The binder covers a mostly helical surface of an oxidoreductase from Alphaproteobacteria, where arginines lie among nonpolar side chains and a few loop residues. The binder is a nanobody of 119 residues, with three variable loops (CDR1, CDR2 and CDR3) on a supporting framework. Every structure and binding outcome here is computed rather than measured.

Target sequence: MTVIVTDTGFAPDDWTEGFVALGAANDAEALDVPSDADPNQIPICDGLHMVRIDFPSSADGRGFTIARALRLRGYTGRLRARGHVLADQYAMARRCGFDEVEIDASLAKRQPAEQWQFRANWQAHDYQNRLRGAATG

Starting nanobody: QVQLQESGGGLVQPGGSLRLSCAASGFTISDDDMYWVRQAPEKGLEWVSTIEAEKGTTYYKDSVKGRFTVSRDNAKNTLYLQMNSLKPEDAAQYYCATISFGPELRIYRGQGTQVTVSS

Backbone model:
Amino acid sequence: MTVIVTDTGFAPDDWTEGFVALGAANDAEALDVPSDADPNQIPICDGLHMVRIDFPSSADGRGFTIARALRLRGYTGRLRARGHVLADQYAMARRCGFDEVEIDASLAKRQPAEQWQFRANWQAHDYQNRLRGAATG
Amino acid sequence: QVQLQESGGGLVQPGGSLRLSCAASGFTISDDDMYWVRQAPEKGLEWVSTIEAEKGTTYYKDSVKGRFTVSRDNAKNTLYLQMNSLKPEDAAQYYCATISFGPELRIYRGQGTQVTVSS
């Protein structure tokens, strides 16, 4: 059982199309990307709507670099961090360009939705600290 | 308004060096992660380097590690890319970039500066 974390809280996984391993097929609609992938070798093509990047441990930050690179290279589709991502890391994941985080039910129970929702809403509550124009103008 | 303006590109021989600059306005450069990306003719955009907000931890694509150094001067609000031991494959239009939080994610890039490596 997996749980999807977004800015609005926990939800069931709404992606039913499945995932293709990076390099296994052309024209995939959704790619599974391992943490050791070369950020510049992940294809970005018109039919790609979802990329899921694996986090094999919470100490492995390579997936954050991959996400940043995808966004900078022009990927505008859904981007999901999957695996060992902690509630403390949710804000970092959003800053790297992830739309959502996929965790298993055991991790969701150890870190209740309130912990994730508080971190998910930090942008709304910290909005003034991030307004560079207000500080400079 | 966030604005980024790259400079310092030019023609250099293989093995040569260039320093690119990226003047930032509309935000404090140390508050955001900053990036260098590049695009060779008829190729896609390629991530080159990252310097993280605050602490300034740096990351590089494998093929430029040890040759390129990203840095910033917070007093001048300017990002730099020192490129040493340049190779023909480094020839590209170079852009600095940042990702901004807001109601939605936004990617900001400058106009770019051209690096040409030829004998």

Residues are numbered sequentially along each chain, not by an antibody scheme. Each mutant is compared with the reference, the best design so far, which at first is the starting nanobody. All mutations are in the binder.

## Tyr35→Leu

Problem: Is predicted binding stronger or weaker with Tyr35→Leu in CDR1?

Solution: Much weaker, so tyrosine stays. Its ring lies against the target's Arg68 and Leu72, whereas the leucine mutant cannot be placed reliably on the target. A flat aromatic face may suit those side chains better than a branched aliphatic group.

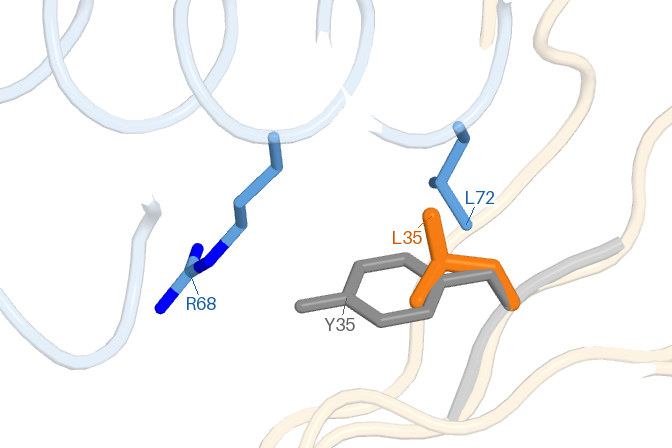
Tyr35→Leu overlaid on the reference pose, with the old side chain gray, the new one orange, and target Arg68 and Leu72 blue. These views use one predicted model apiece and draw its polar contacts as dashes; the text follows the consensus of the predictions, so the two can differ.

## Ile107→Val

Problem: In which direction does Ile107→Val in CDR3 push predicted binding?

Solution: Upward, and this mutant becomes the reference. Isoleucine rests against the target's Leu72, while valine only grazes Arg71 and Leu72. Valine is one carbon smaller but still branches at the beta carbon, next to the backbone, so it may ease the fit while preserving the local shape.

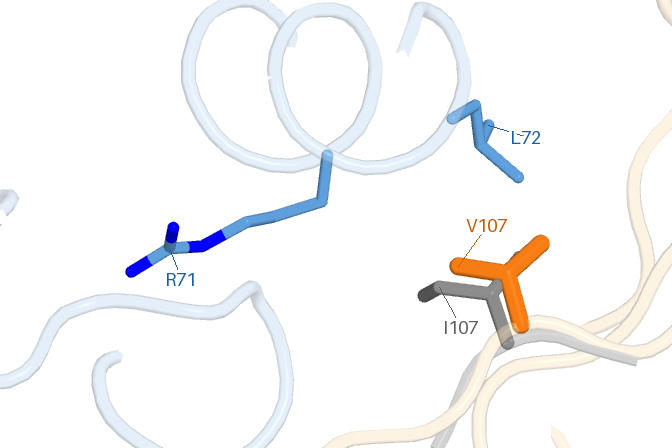
Ile107→Val beside target Arg71 and Leu72.

## Phe101→Tyr

Problem: How does Phe101→Tyr in CDR3 look for binding?

Solution: Promising: predicted binding improves, and the mutation is carried forward. Phenylalanine contacts the target's Arg94, Arg95 and Trp122, with a backbone hydrogen bond to Gln123. In a shifted pose, tyrosine gives up the other contacts but stays against Arg95 and hydrogen-bonds to its backbone. The added hydroxyl plausibly anchors the ring.

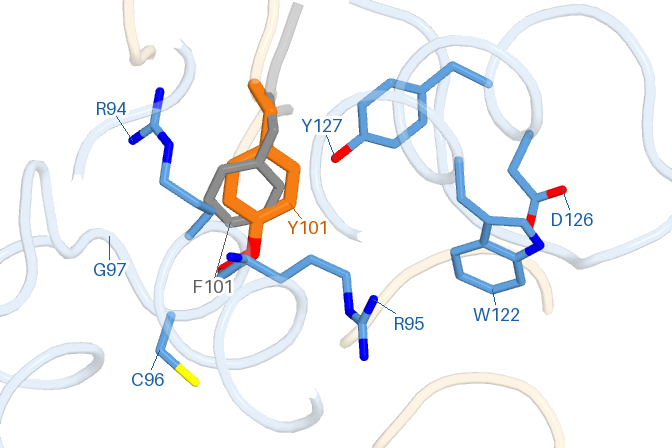
Phe101→Tyr among target residues including Arg94, Arg95 and Trp122.

## Glu54→Gly

Problem: Is the CDR2 mutant Glu54→Gly predicted to bind worse than the reference?

Solution: No, they are comparable, and the reference stands. Neither residue makes lasting contact with the target, which may be why losing the charged side chain matters little.

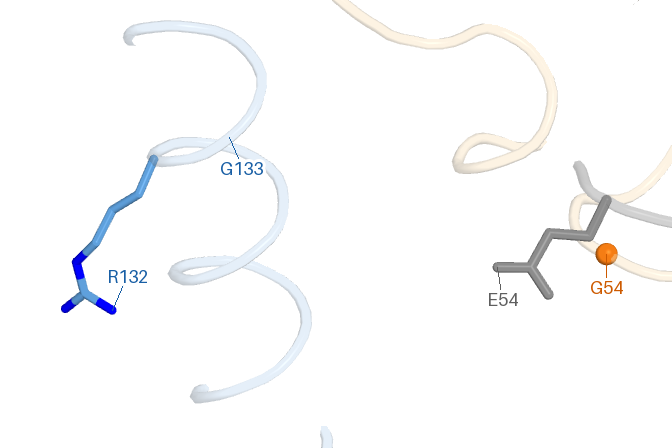
Glu54→Gly with target Arg132 and Gly133.

## Tyr35→Trp

Problem: Would Tyr35→Trp in CDR1 be worth keeping for binding?

Solution: No, predicted binding falls sharply. Tyrosine's fit against the target's Arg68 and Leu72 gives way to a complex with no dependable arrangement. Being aromatic is apparently not enough, and the larger double ring may not fit the space.

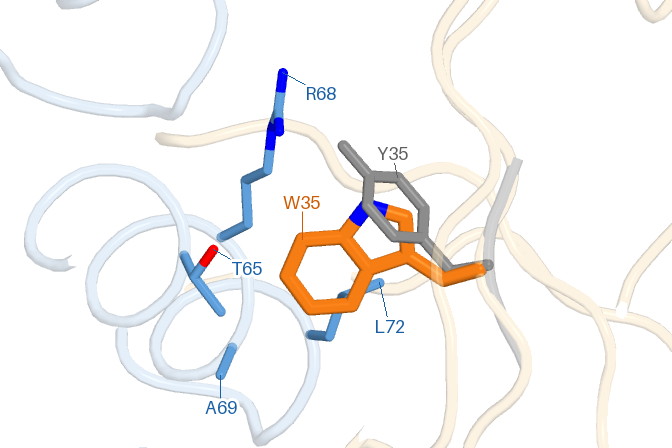
Tyr35→Trp overlaid on the reference pose, with target Thr65, Arg68, Ala69 and Leu72.

## Val107→Gln

Problem: Should Val107→Gln in CDR3 count as a gain-of-binding mutation?

Solution: No, it brings a large predicted loss, and valine remains. Valine lightly brushes the target's Arg71 and Leu72, but with glutamine the nanobody's position is uncertain. A longer, polar side chain without beta branching probably sits poorly here.

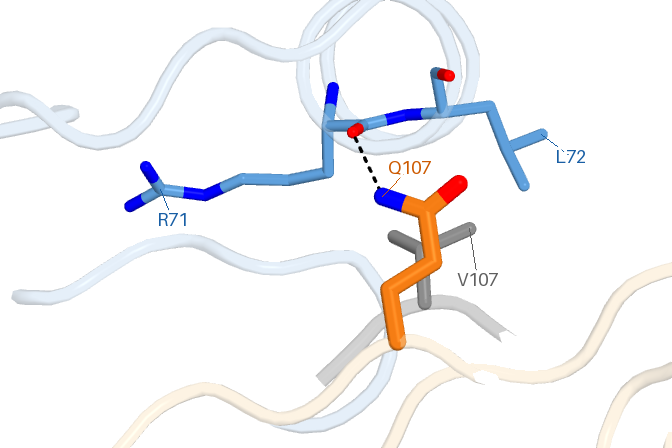
Val107→Gln with target Arg71 and Leu72.

## Val107→Leu

Problem: Which word fits the modelled binding of the CDR3 mutant Val107→Leu: stronger or weaker?

Solution: Weaker, by a wide margin, so valine is again retained. Its light contact with the target's Arg71 and Leu72 is not replaced by any trustworthy binding mode. Leucine is nonpolar and as large as the tolerated isoleucine, but branches farther from the backbone, which suggests that shape is decisive.

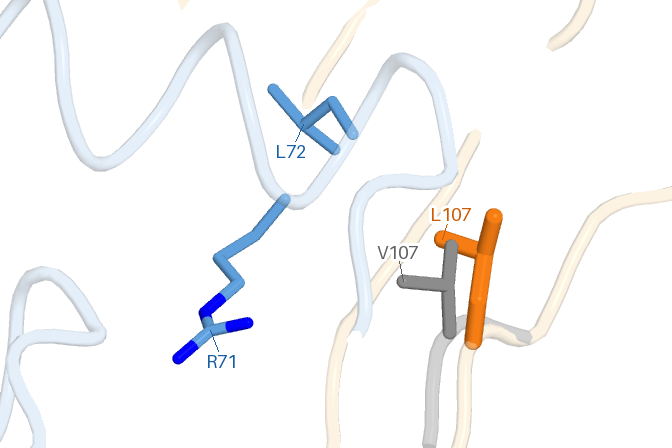
Val107→Leu with target Arg71 and Leu72.

## Tyr101→Gln

Problem: Which way does Tyr101→Gln in CDR3 move computed binding?

Solution: Downward, so tyrosine stays. Glutamine still lies against the target's Arg95 and also reaches Tyr127, but the hydrogen bond to the Arg95 backbone is gone. A flexible amide seems a poor substitute for a broad ring that holds its hydroxyl in place.

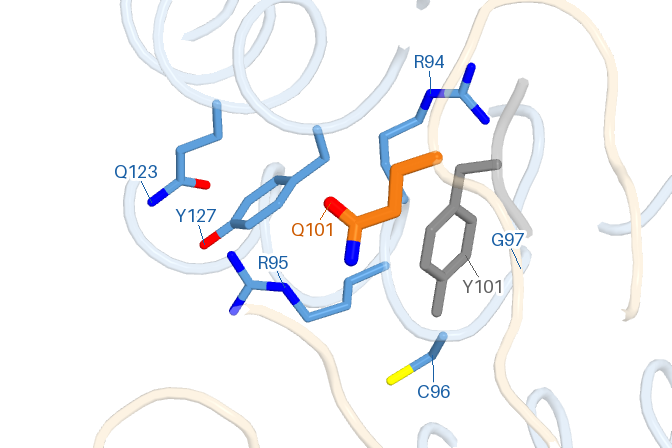
Tyr101→Gln among target residues including Arg95, Gln123 and Tyr127.

## Tyr35→Val

Problem: What is the binding outlook for Tyr35→Val in CDR1?

Solution: Poor: predicted binding deteriorates greatly, and the mutation is dropped. No credible placement on the target emerges. Valine is probably too short to span the target's Arg68 and Leu72 as tyrosine does.

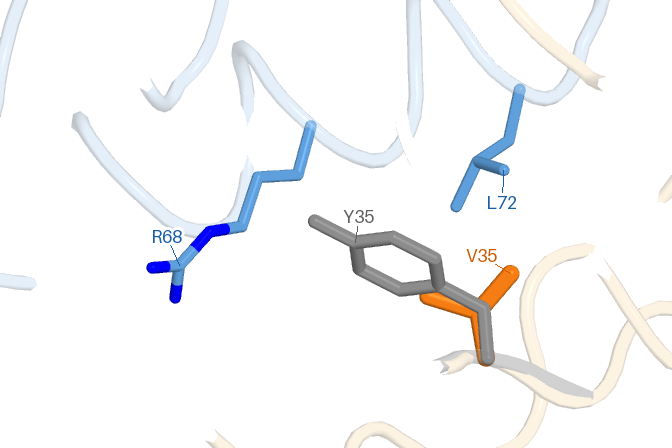
Tyr35→Val overlaid on the reference pose, with target Arg68 and Leu72.

## Ile29→Val

Problem: Does Ile29→Val in CDR1 leave predicted binding worse than that of the reference?

Solution: No, the two are about level, and isoleucine is kept. Neither side chain touches the target consistently. The pose shifts and the binder's Gly102 gains a backbone hydrogen bond to the target's Gln123, but this extra contact brings no clear benefit.

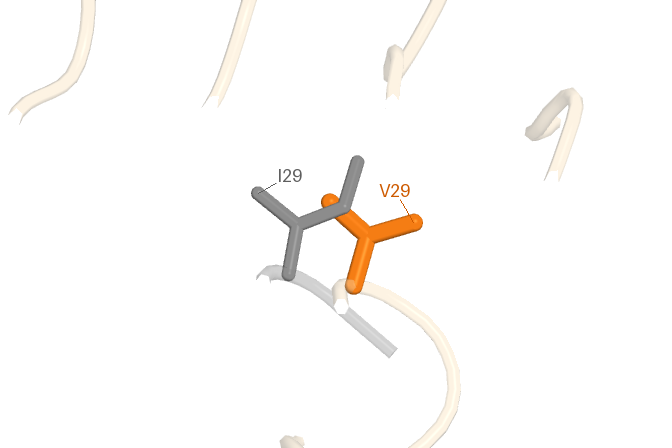
Ile29→Val, with no target residue near enough to be drawn.

## Thr50→Asp

Problem: If Thr50→Asp in CDR2 were adopted, would it earn its place?

Solution: No, expected binding declines steeply, so threonine remains. Threonine only skims the target's Arg68. Aspartate might seem a natural partner for arginine, yet the mutant has no reliable pose. The binder's Asp33 and Glu52 pair with Arg68 from the start, so another negative charge may crowd them or be costly to bury.

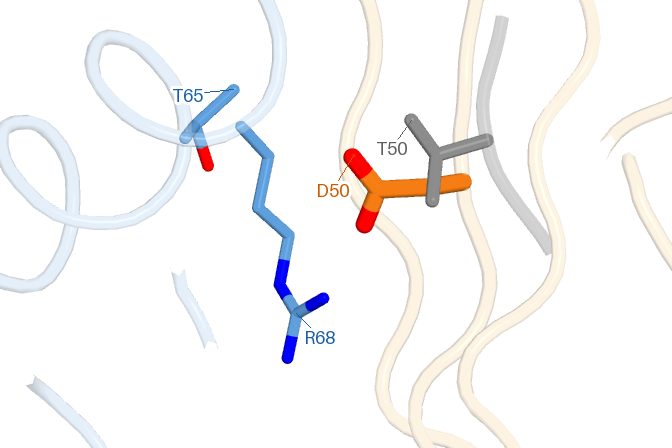
Thr50→Asp with target Thr65 and Arg68.

## Tyr35→Met

Problem: Does Tyr35→Met in CDR1 qualify as a gain-of-binding mutation?

Solution: No, it is predicted to bind far worse and is set aside. The modelled complex is too uncertain to assign contacts. Methionine is long and nonpolar, but apparently cannot replace tyrosine's flat ring and hydroxyl beside the target's Arg68 and Leu72.

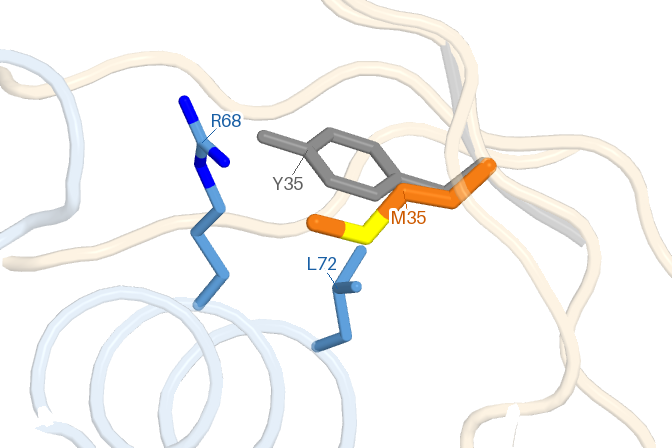
Tyr35→Met overlaid on the reference pose, with target Arg68 and Leu72.

## Asp31→Ile

Problem: Does Asp31→Ile in CDR1 make predicted binding stronger or weaker?

Solution: Weaker, and the reference is unchanged. Aspartate has no stable target contact in the reference, whereas isoleucine settles against the target's Tyr127, Gln128 and Leu131 as the pose shifts. The added contacts do not explain the loss, though the shift may compromise the fit elsewhere.

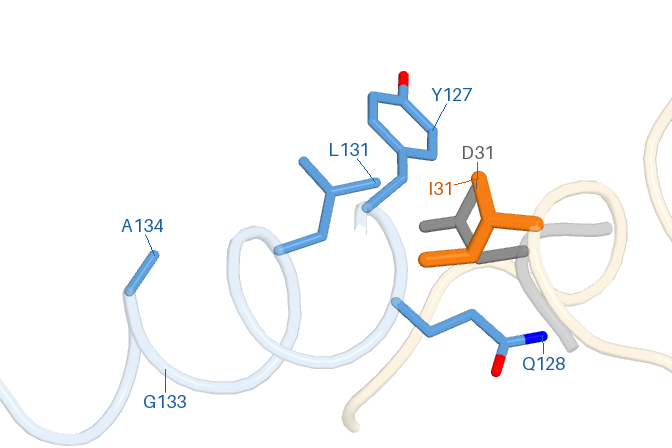
Asp31→Ile near target residues including Tyr127, Gln128 and Leu131.

## Asp31→Phe

Problem: In which direction does Asp31→Phe in CDR1 take modelled binding?

Solution: Downward, so aspartate stays. Unlike aspartate in the reference, phenylalanine lies against the target's Tyr127 and Leu131. The pose moves, and the binder's Asp32 regains a salt bridge to the target's Arg132 seen in the starting design. Again the contacts do not account for the decline, but both substitutions suggest that nonpolar bulk is unhelpful here.

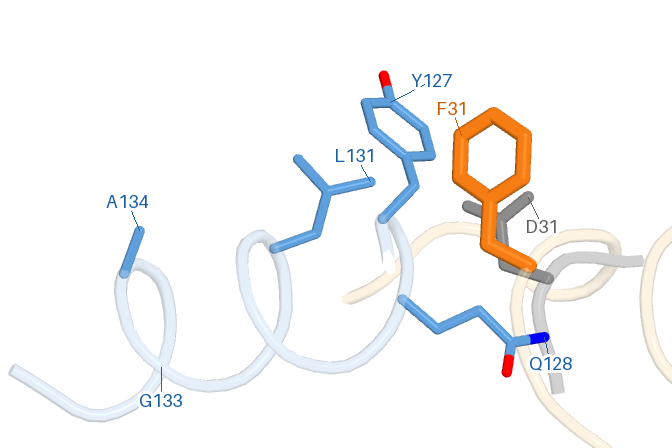
Asp31→Phe near target residues including Tyr127, Gln128 and Leu131.

## Ile99→Met

Problem: How does binding look with Ile99→Met in CDR3?

Solution: Promising: computed binding improves, and this mutant becomes the reference. Isoleucine contacts the target's Leu72, while methionine lies along Arg68 and makes a backbone hydrogen bond to Arg132. As the pose shifts, the binder's Tyr35 gains a hydrogen bond to the target's Arg68, and its Gly102 a backbone hydrogen bond to the target's Gln123. The flexible, unbranched side chain may let the loops settle more favorably.

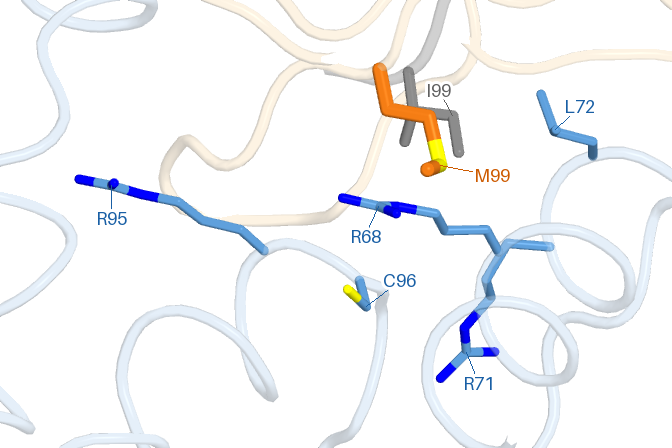
Ile99→Met among target residues including Arg68, Arg71 and Leu72.

## The resulting design

The best design overall combines Ile107→Val, Phe101→Tyr and Ile99→Met. It is predicted to bind far better than the starting nanobody, and its interface is modelled with confidence.

Final nanobody: QVQLQESGGGLVQPGGSLRLSCAASGFTISDDDMYWVRQAPEKGLEWVSTIEAEKGTTYYKDSVKGRFTVSRDNAKNTLYLQMNSLKPEDAAQYYCATMSYGPELRVYRGQGTQVTVSS

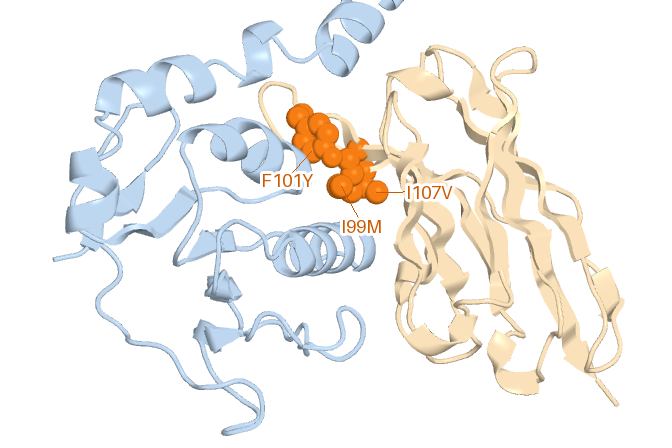
The final complex, with the target pale blue, the binder pale orange, and the side chains that differ from the start as orange spheres.

## What this target wants

The predictions favor a binder that surrounds the target's Arg68 and Leu72. The binder's Asp33 and Glu52 form salt bridges with Arg68, Met99 lies along it, Val37 covers Leu72, and Tyr35 spans both. In the framework, Trp47 contacts the target's Pro39, Thr65 and Ala69. Elsewhere, the binder's Asp32 and Thr98 engage the target's Arg132, and its Asp31 now hydrogen-bonds to the target's Tyr127. For positions never mutated, importance is inferred from contacts alone.

Among the side chains compared, the predictions favor tyrosine at binder position 35, flexible methionine at 99, a hydroxyl-bearing ring at 101 to reach the backbone of the target's Arg95, and small, beta-branched valine at 107. The mutations tried at 29 and 54 make little difference. The predictions argue against aliphatic residues or tryptophan at 35, leucine or glutamine at 107, glutamine at 101, an extra acid at 50, and nonpolar bulk at 31, even though that bulk adds contacts.